# Shaping a minibinder against a cyanobacterial nucleotide pyrophosphohydrolase

The target was a nucleotide pyrophosphohydrolase from Cyanobacteriota, possibly a single domain of the protein. Its site was a mostly helical surface, bordered by loop residues near the N-terminus.

Target sequence: MNNTALSFLDDGQSITSVVSALHNYFKNSYSSAKVKRSELLSQLESATGAEEAALLEELQQTAELLTMFGALSDSLSIADRILHSHAVIKAMGMDSELYQPHIETEDEIERDRALAQSRHKPAL

The binder was a 65-residue miniprotein with two helices.

Starting sequence: FDRKKMEEQISRIRKILEEYIEYKIKSEKSGSSSKKDKEFEKKLLEYLKELLEEILKEIEKIQKA

This is the structural model for those sequences.
């Protein structure tokens, strides 16, 4: 059960801190896989025969890693954001029956998609 | 390497994160910080680490192949 990739997780850490650390770990893993992909593409330019076949298989595996690291990074980013937003709302005294955590609906997702396409507003 | 299996494991991690977020919010509203609450939080973290270690082991096999 010794996995040095997760050795940065301590028993004394809060879960909010652990989620943030995991987000950074998978974000960095994603970046490293992108570099590996670029290296494989470069090696493919001069490869033939069995070497080419091995590089193509390695490239496919790297593409799958990018998908997995991206999904993990996105999920952890969302969790980190929600935990941070709740702490802010509670600190501001907004934790009442009239306020509920925002849950996106299908209509709100379509609205946000339309706003992203417009891209006319400065950063918030 | 089985892409569908990995997607299922990522979905399980997402669900665990959602459950943990709801637990954390409820715990803070009640003001509870009992030993039972800390033990439950620790068990959820350990389970999350186990799932992540399994995913990382599969990734390690791909990277070494």

All structures and binding outcomes here were computed predictions, not measurements. Each variant was built on the incumbent, the best design so far, and compared with it. The first incumbent was the starting design, which had no reliable placement on the target.

## 1. Lys29Ser

Lys29, in the binder's first helix, had no assignable contacts. Shortening it to serine left predicted binding about the same. The binder remained unplaced, and the swap was not kept.

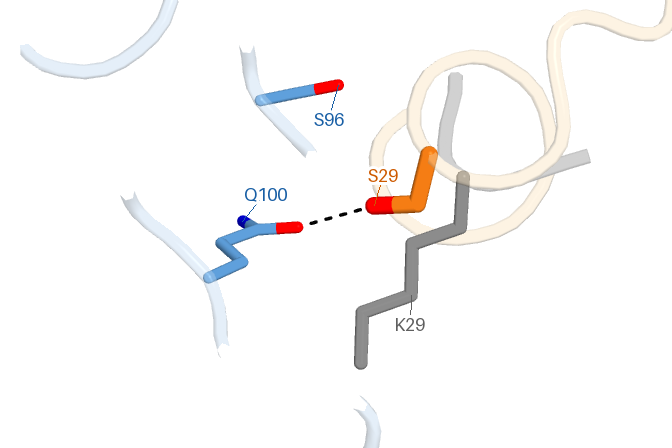
Lys29Ser near target Ser96 and Gln100, with the old side chain gray, the new one orange and target residues blue. Here and below, any dashes link polar atoms that lie close in one sampled model; the description keeps to bonds found in a majority of the models.

## 2. Leu48Arg

Leu48, in the second helix, likewise had no known partner. Arginine weakened the modelled interaction and was dropped. Trading a hydrophobic side chain for a charged one may have been costly, but there was no dependable pose to show why.

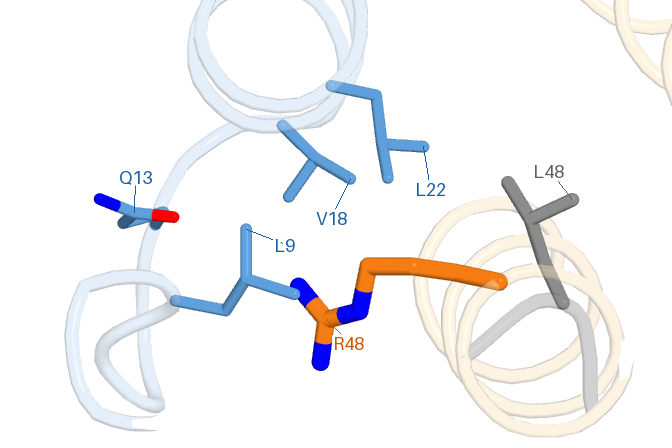
Leu48Arg with target Leu9, Gln13, Val18 and Leu22.

## 3. Ile21Ala

This swap trimmed a first-helix isoleucine whose contacts were unknown. Predicted binding hardly moved, and Ile21 stayed. With neither design settled on the target, the result said little about the position's value.

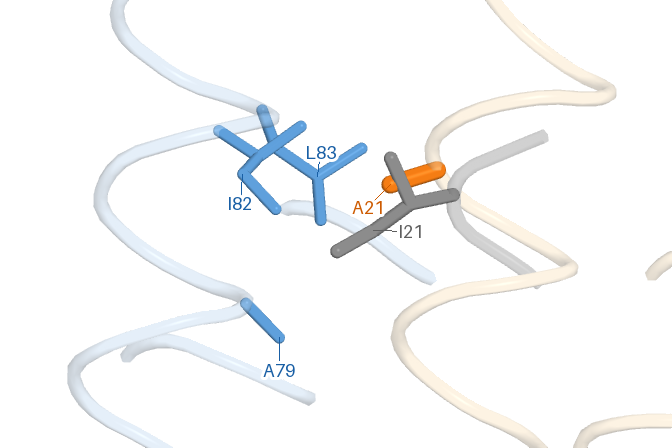
Ile21Ala with target Ala79, Ile82 and Leu83.

## 4. Leu52Phe

Leu52, another second-helix residue without defined contacts, became aromatic. The modelled interaction was essentially unchanged. The placement was still uncertain, and leucine was retained.

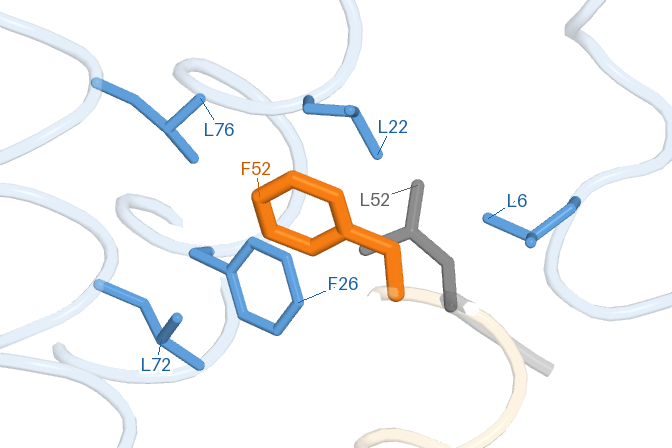
Leu52Phe with target Leu6, Leu22, Phe26, Leu72 and Leu76.

## 5. Lys49Arg + Ile59Val

Both swaps fell in the second helix, at residues with no established partners. Together they were predicted to improve binding, and the variant became the incumbent.

A credible pose now appeared. Arg49 lay against target Leu9, hydrogen-bonded to its backbone and formed a salt bridge with target Asp11. Val59 nestled against target Leu65 and Phe69. Arginine's extra hydrogen-bond donors or valine's compact shape could have helped, but neither swap was tested alone.

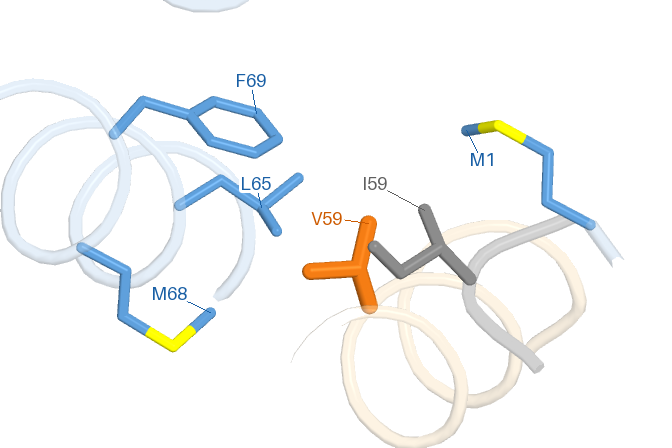
Ile59Val with target Leu65, Met68 and Phe69.

## 6. Val59Tyr + Glu60Phe

Val59 touched target Leu65 and Phe69, while its neighbour Glu60 made no lasting contact. Two aromatics here impaired predicted binding and were discarded. The pose became unreliable again, perhaps through crowding, though the pair did not reveal which swap was responsible.

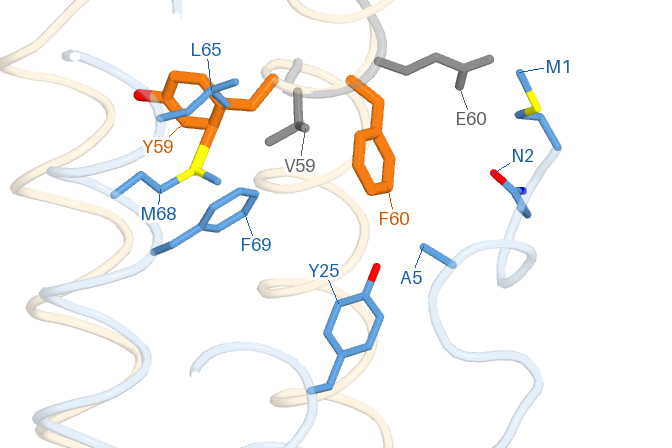
Val59Tyr + Glu60Phe with target Tyr25, Leu65, Met68 and Phe69.

## 7. Tyr20Ala

Tyr20, in the first helix, rested on target Ile15 and Leu83 and hydrogen-bonded to target Thr16. With alanine, the modelled interaction got stronger, and the swap was carried forward.

Ala20 kept only the Ile15 contact, but the whole binder shifted. Binder Leu45 gained target Ile15, binder Glu53 gained target Leu6, and binder Ile55 gained target Met68, while binder Ile25 left target Pro101. The bulky ring had probably prevented a better overall fit, despite making contacts of its own.

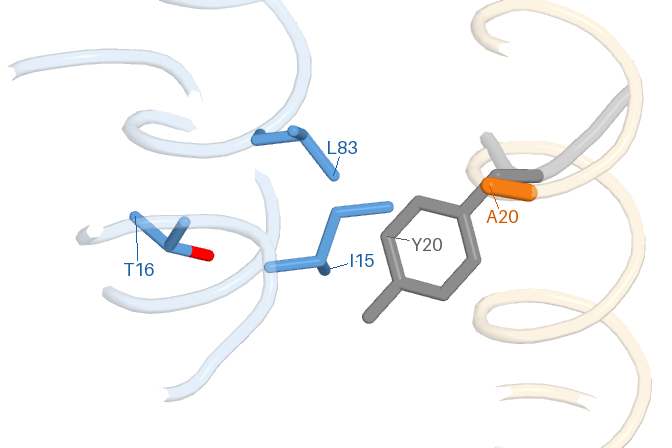
Tyr20Ala with target Ile15, Thr16 and Leu83.

## 8. Val59Tyr

In the shifted pose, Val59 touched target Leu65, Met68 and Phe69. Tyrosine, introduced alone this time, was predicted to impair binding, so valine stayed. Tyr59 kept Leu65 and Met68 but lost Phe69. Both variants with tyrosine here suggested that this hydrophobic patch better suited a compact side chain.

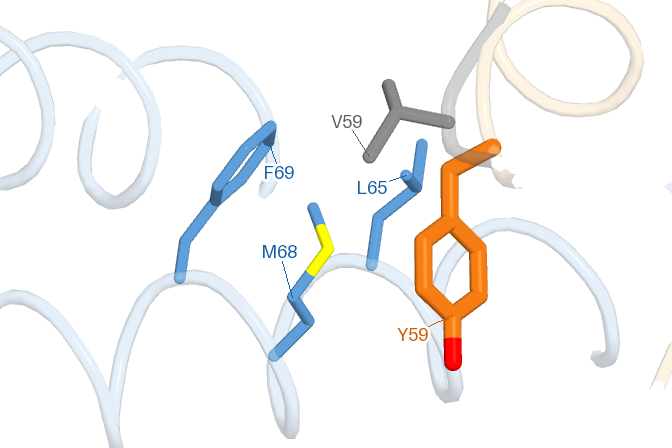
Val59Tyr with target Leu65, Met68 and Phe69.

## 9. Glu41Lys

Glu41, in the second helix, only grazed target Ile15. Reversing its charge made the modelled interaction weaker, and the incumbent stood.

Lys41 and binder Tyr23 both settled against target Ile15, while binder Arg14 lost target Ser75. These contacts offered no clear explanation, though the change of charge may have mattered.

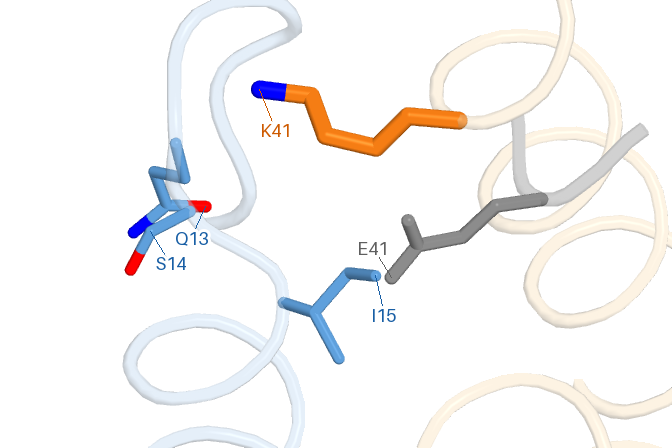
Glu41Lys with target Gln13, Ser14 and Ile15.

## 10. Leu45Tyr + Leu56Trp

Both leucines lay in the second helix. Leu45 touched target Ile15 and Val18, and Leu56 touched target Leu6, Tyr25 and Phe26. Predicted binding was greatly impaired, and the pair was rejected.

No trustworthy pose remained. One or both large rings may have overfilled spaces that leucine already fitted.

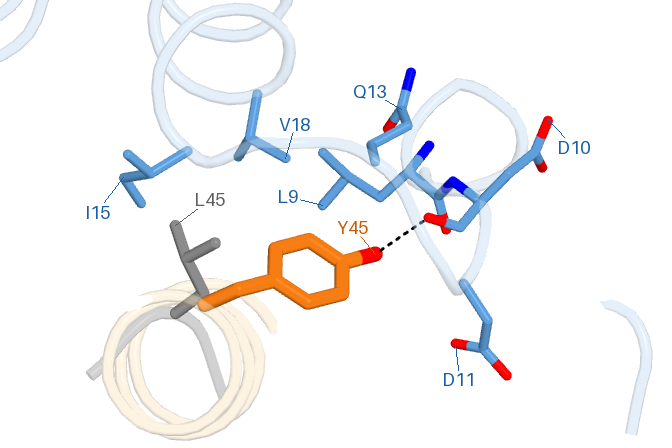
Leu45Tyr with target Leu9, Gln13, Ile15 and Val18.

## 11. Ile10Glu + Leu52Tyr

Ile10, in the first helix, met target Met68, Ala71 and Leu72. Leu52, in the second, met target Leu22 and Phe26. The modelled interaction got much weaker, and neither swap was kept.

The binder again lost its defined placement. A carboxylate and a hydroxyl are both costly to bury among nonpolar residues without hydrogen-bond partners, so either could have contributed.

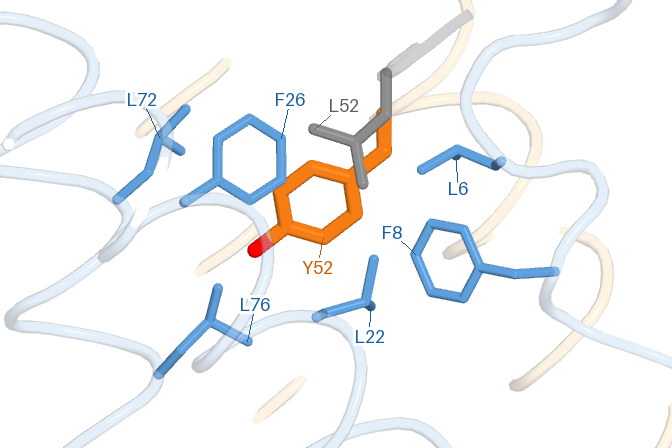
Leu52Tyr with target Leu6, Leu22, Phe26 and Leu72.

## 12. Met6Phe

Met6, early in the first helix, leaned on target Met68. Phenylalanine was predicted to improve binding greatly, giving a new incumbent.

Phe6 reached both Met68 and Ala71 of the target. Meanwhile binder Ile10 and Ile55 lost target Met68, and binder Arg14 lost its packing against target Ser75. The rigid ring plausibly covered the shallow surface beside the alanine better than flexible methionine did, although contacts alone did not account for so large a gain.

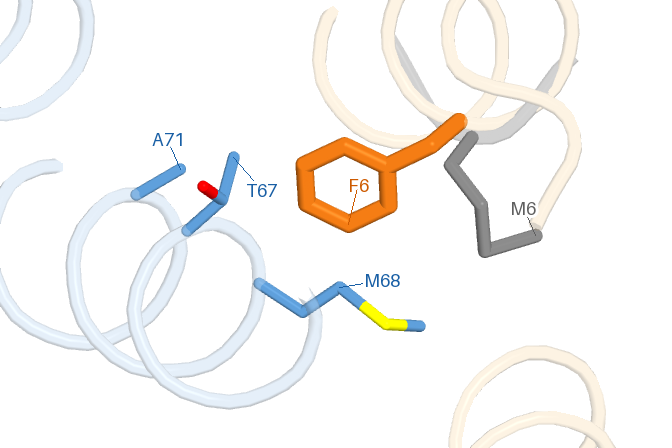
Met6Phe with target Thr67, Met68 and Ala71.

## 13. Arg3Lys + Ile25Asn

In the first helix, Arg3 brushed target Thr67 and Ile25 packed against target His86. The two swaps weakened the modelled interaction and were set aside.

Lys3 had no persistent contact. Asn25 still met target His86, but binder Glu28 lost its hydrogen bond to that histidine. This loss may have contributed, though the swaps' effects could not be separated here.

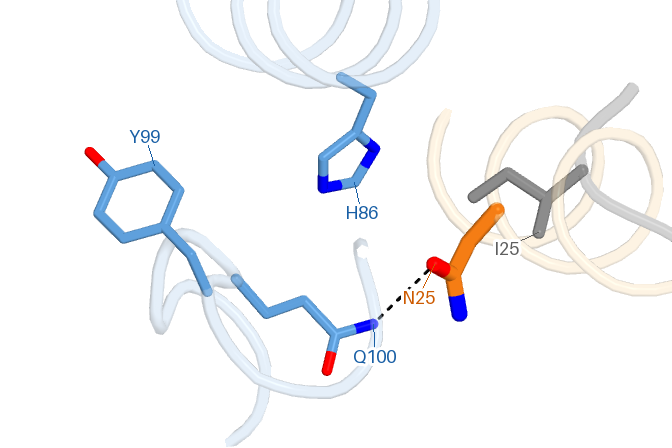
Ile25Asn with target His86, Tyr99 and Gln100.

## 14. Ile25Asn + Ile62Val

Ile25 bore on target His86, and Ile62, late in the second helix, on target Gln61 and Leu65. This combination was predicted to impair binding, leaving the incumbent in place.

Asn25 scarcely reached the histidine, whereas Val62 added target Glu64 and Met68 to its partners. Binder Glu41 gained target Ser14, and binder Glu53 lost target Leu6. Poorer packing at His86 was one possible cause.

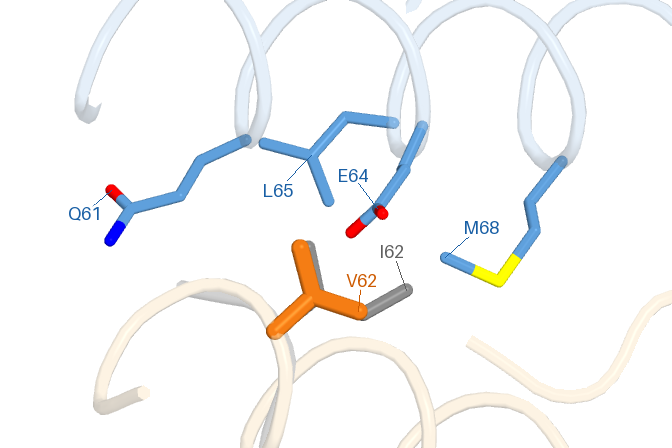
Ile62Val with target Gln61, Glu64, Leu65 and Met68.

## 15. Leu56Met

Leu56 sat against target Leu6 and Phe26. Methionine made no appreciable difference to predicted binding and was not adopted. It kept both partners and added target Ala5, suggesting room for a flexible hydrophobic side chain of similar size.

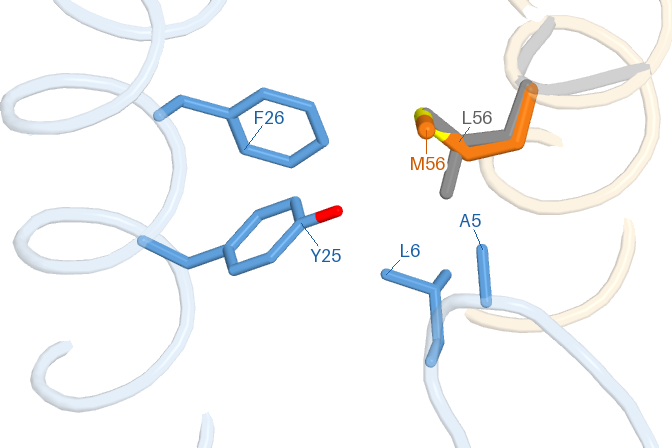
Leu56Met with target Ala5, Leu6, Tyr25 and Phe26.

## 16. Arg49Phe + Ile62Val

Arg49 now lay along target Leu6 and Leu9, and Ile62 touched target Gln61 and Leu65. The modelled interaction got weaker with these swaps, so both were dropped.

Phe49 kept target Leu9 and exchanged Leu6 for Met1 and Val18, while Val62 retained the isoleucine's partners. Binder Arg14 regained packing against target Ser75, but binder Glu53 lost target Leu6. Reduced coverage of that leucine may have mattered, although neither swap was isolated.

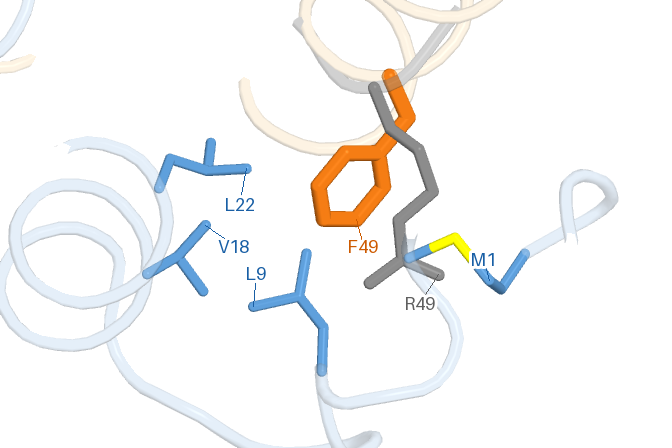
Arg49Phe with target Met1, Leu9, Val18 and Leu22.

## 17. Ile25Asn

Ile25, the neighbour of target His86, was now changed on its own. Asparagine was predicted to impair binding, and isoleucine remained.

Asn25 made only glancing contact with the histidine, while binder Glu41 gained target Ser14. This swap was thus enough to cause a decline, and probably contributed in variants 13 and 14. Isoleucine's nonpolar surface seemed a better match for the histidine ring than a polar amide.

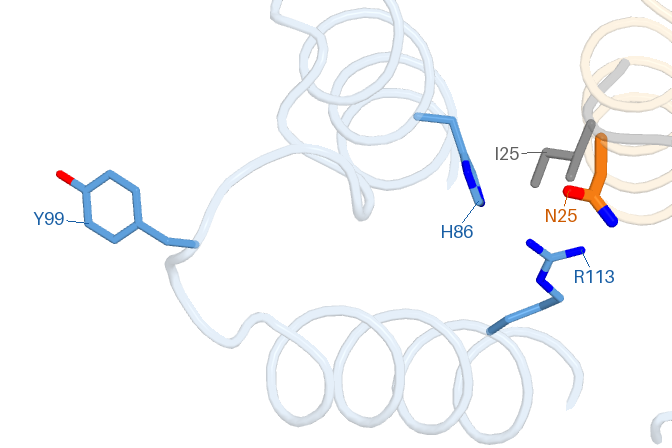
Ile25Asn with target His86, Tyr99 and Arg113.

## What the target wanted

The best design was variant 12, carrying Met6Phe + Tyr20Ala + Lys49Arg + Ile59Val. Its interface was confidently modelled, and its predicted binding was far stronger than that of the start.

Final sequence: FDRKKFEEQISRIRKILEEAIEYKIKSEKSGSSSKKDKEFEKKLLEYLRELLEEILKEVEKIQKA

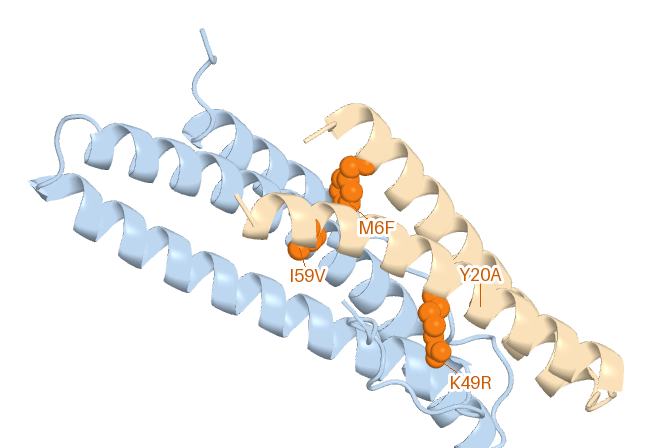
The final complex, with the target pale blue, the binder pale orange and side chains that differ from the start as orange spheres.

The predictions favored a broad hydrophobic face spread over both binder helices. On the first, position 6 favored an aromatic ring against target Met68 and Ala71, and position 20 a small residue beside target Ile15. Binder Ile10, Leu17 and Ile21 followed the target helix from Ala71 to Leu83. Position 25 favored a nonpolar side chain against target His86, to which binder Glu28 hydrogen-bonded.

On the second helix, binder Leu45, Leu48, Leu52 and Leu56 covered target Ile15, Val18, Leu22, Phe26 and Leu6, with methionine tolerated at 56. Compact Val59 fitted against target Leu65, Met68 and Phe69, flanked by binder Ile55 and Ile62. Binder Glu41 hydrogen-bonded to the backbone of target Ile15. Binder Arg49 packed along target Leu6 and Leu9, without its earlier salt bridge.

The predictions argued against tyrosine at binder positions 20 and 59, asparagine at 25, lysine at 41 and arginine at 48. Paired swaps also warned, less specifically, against large rings at 45 and 56 and polar groups at 10 and 52. Overall, they favored side chains matched in size to each nonpolar patch over those that simply touched more of the target.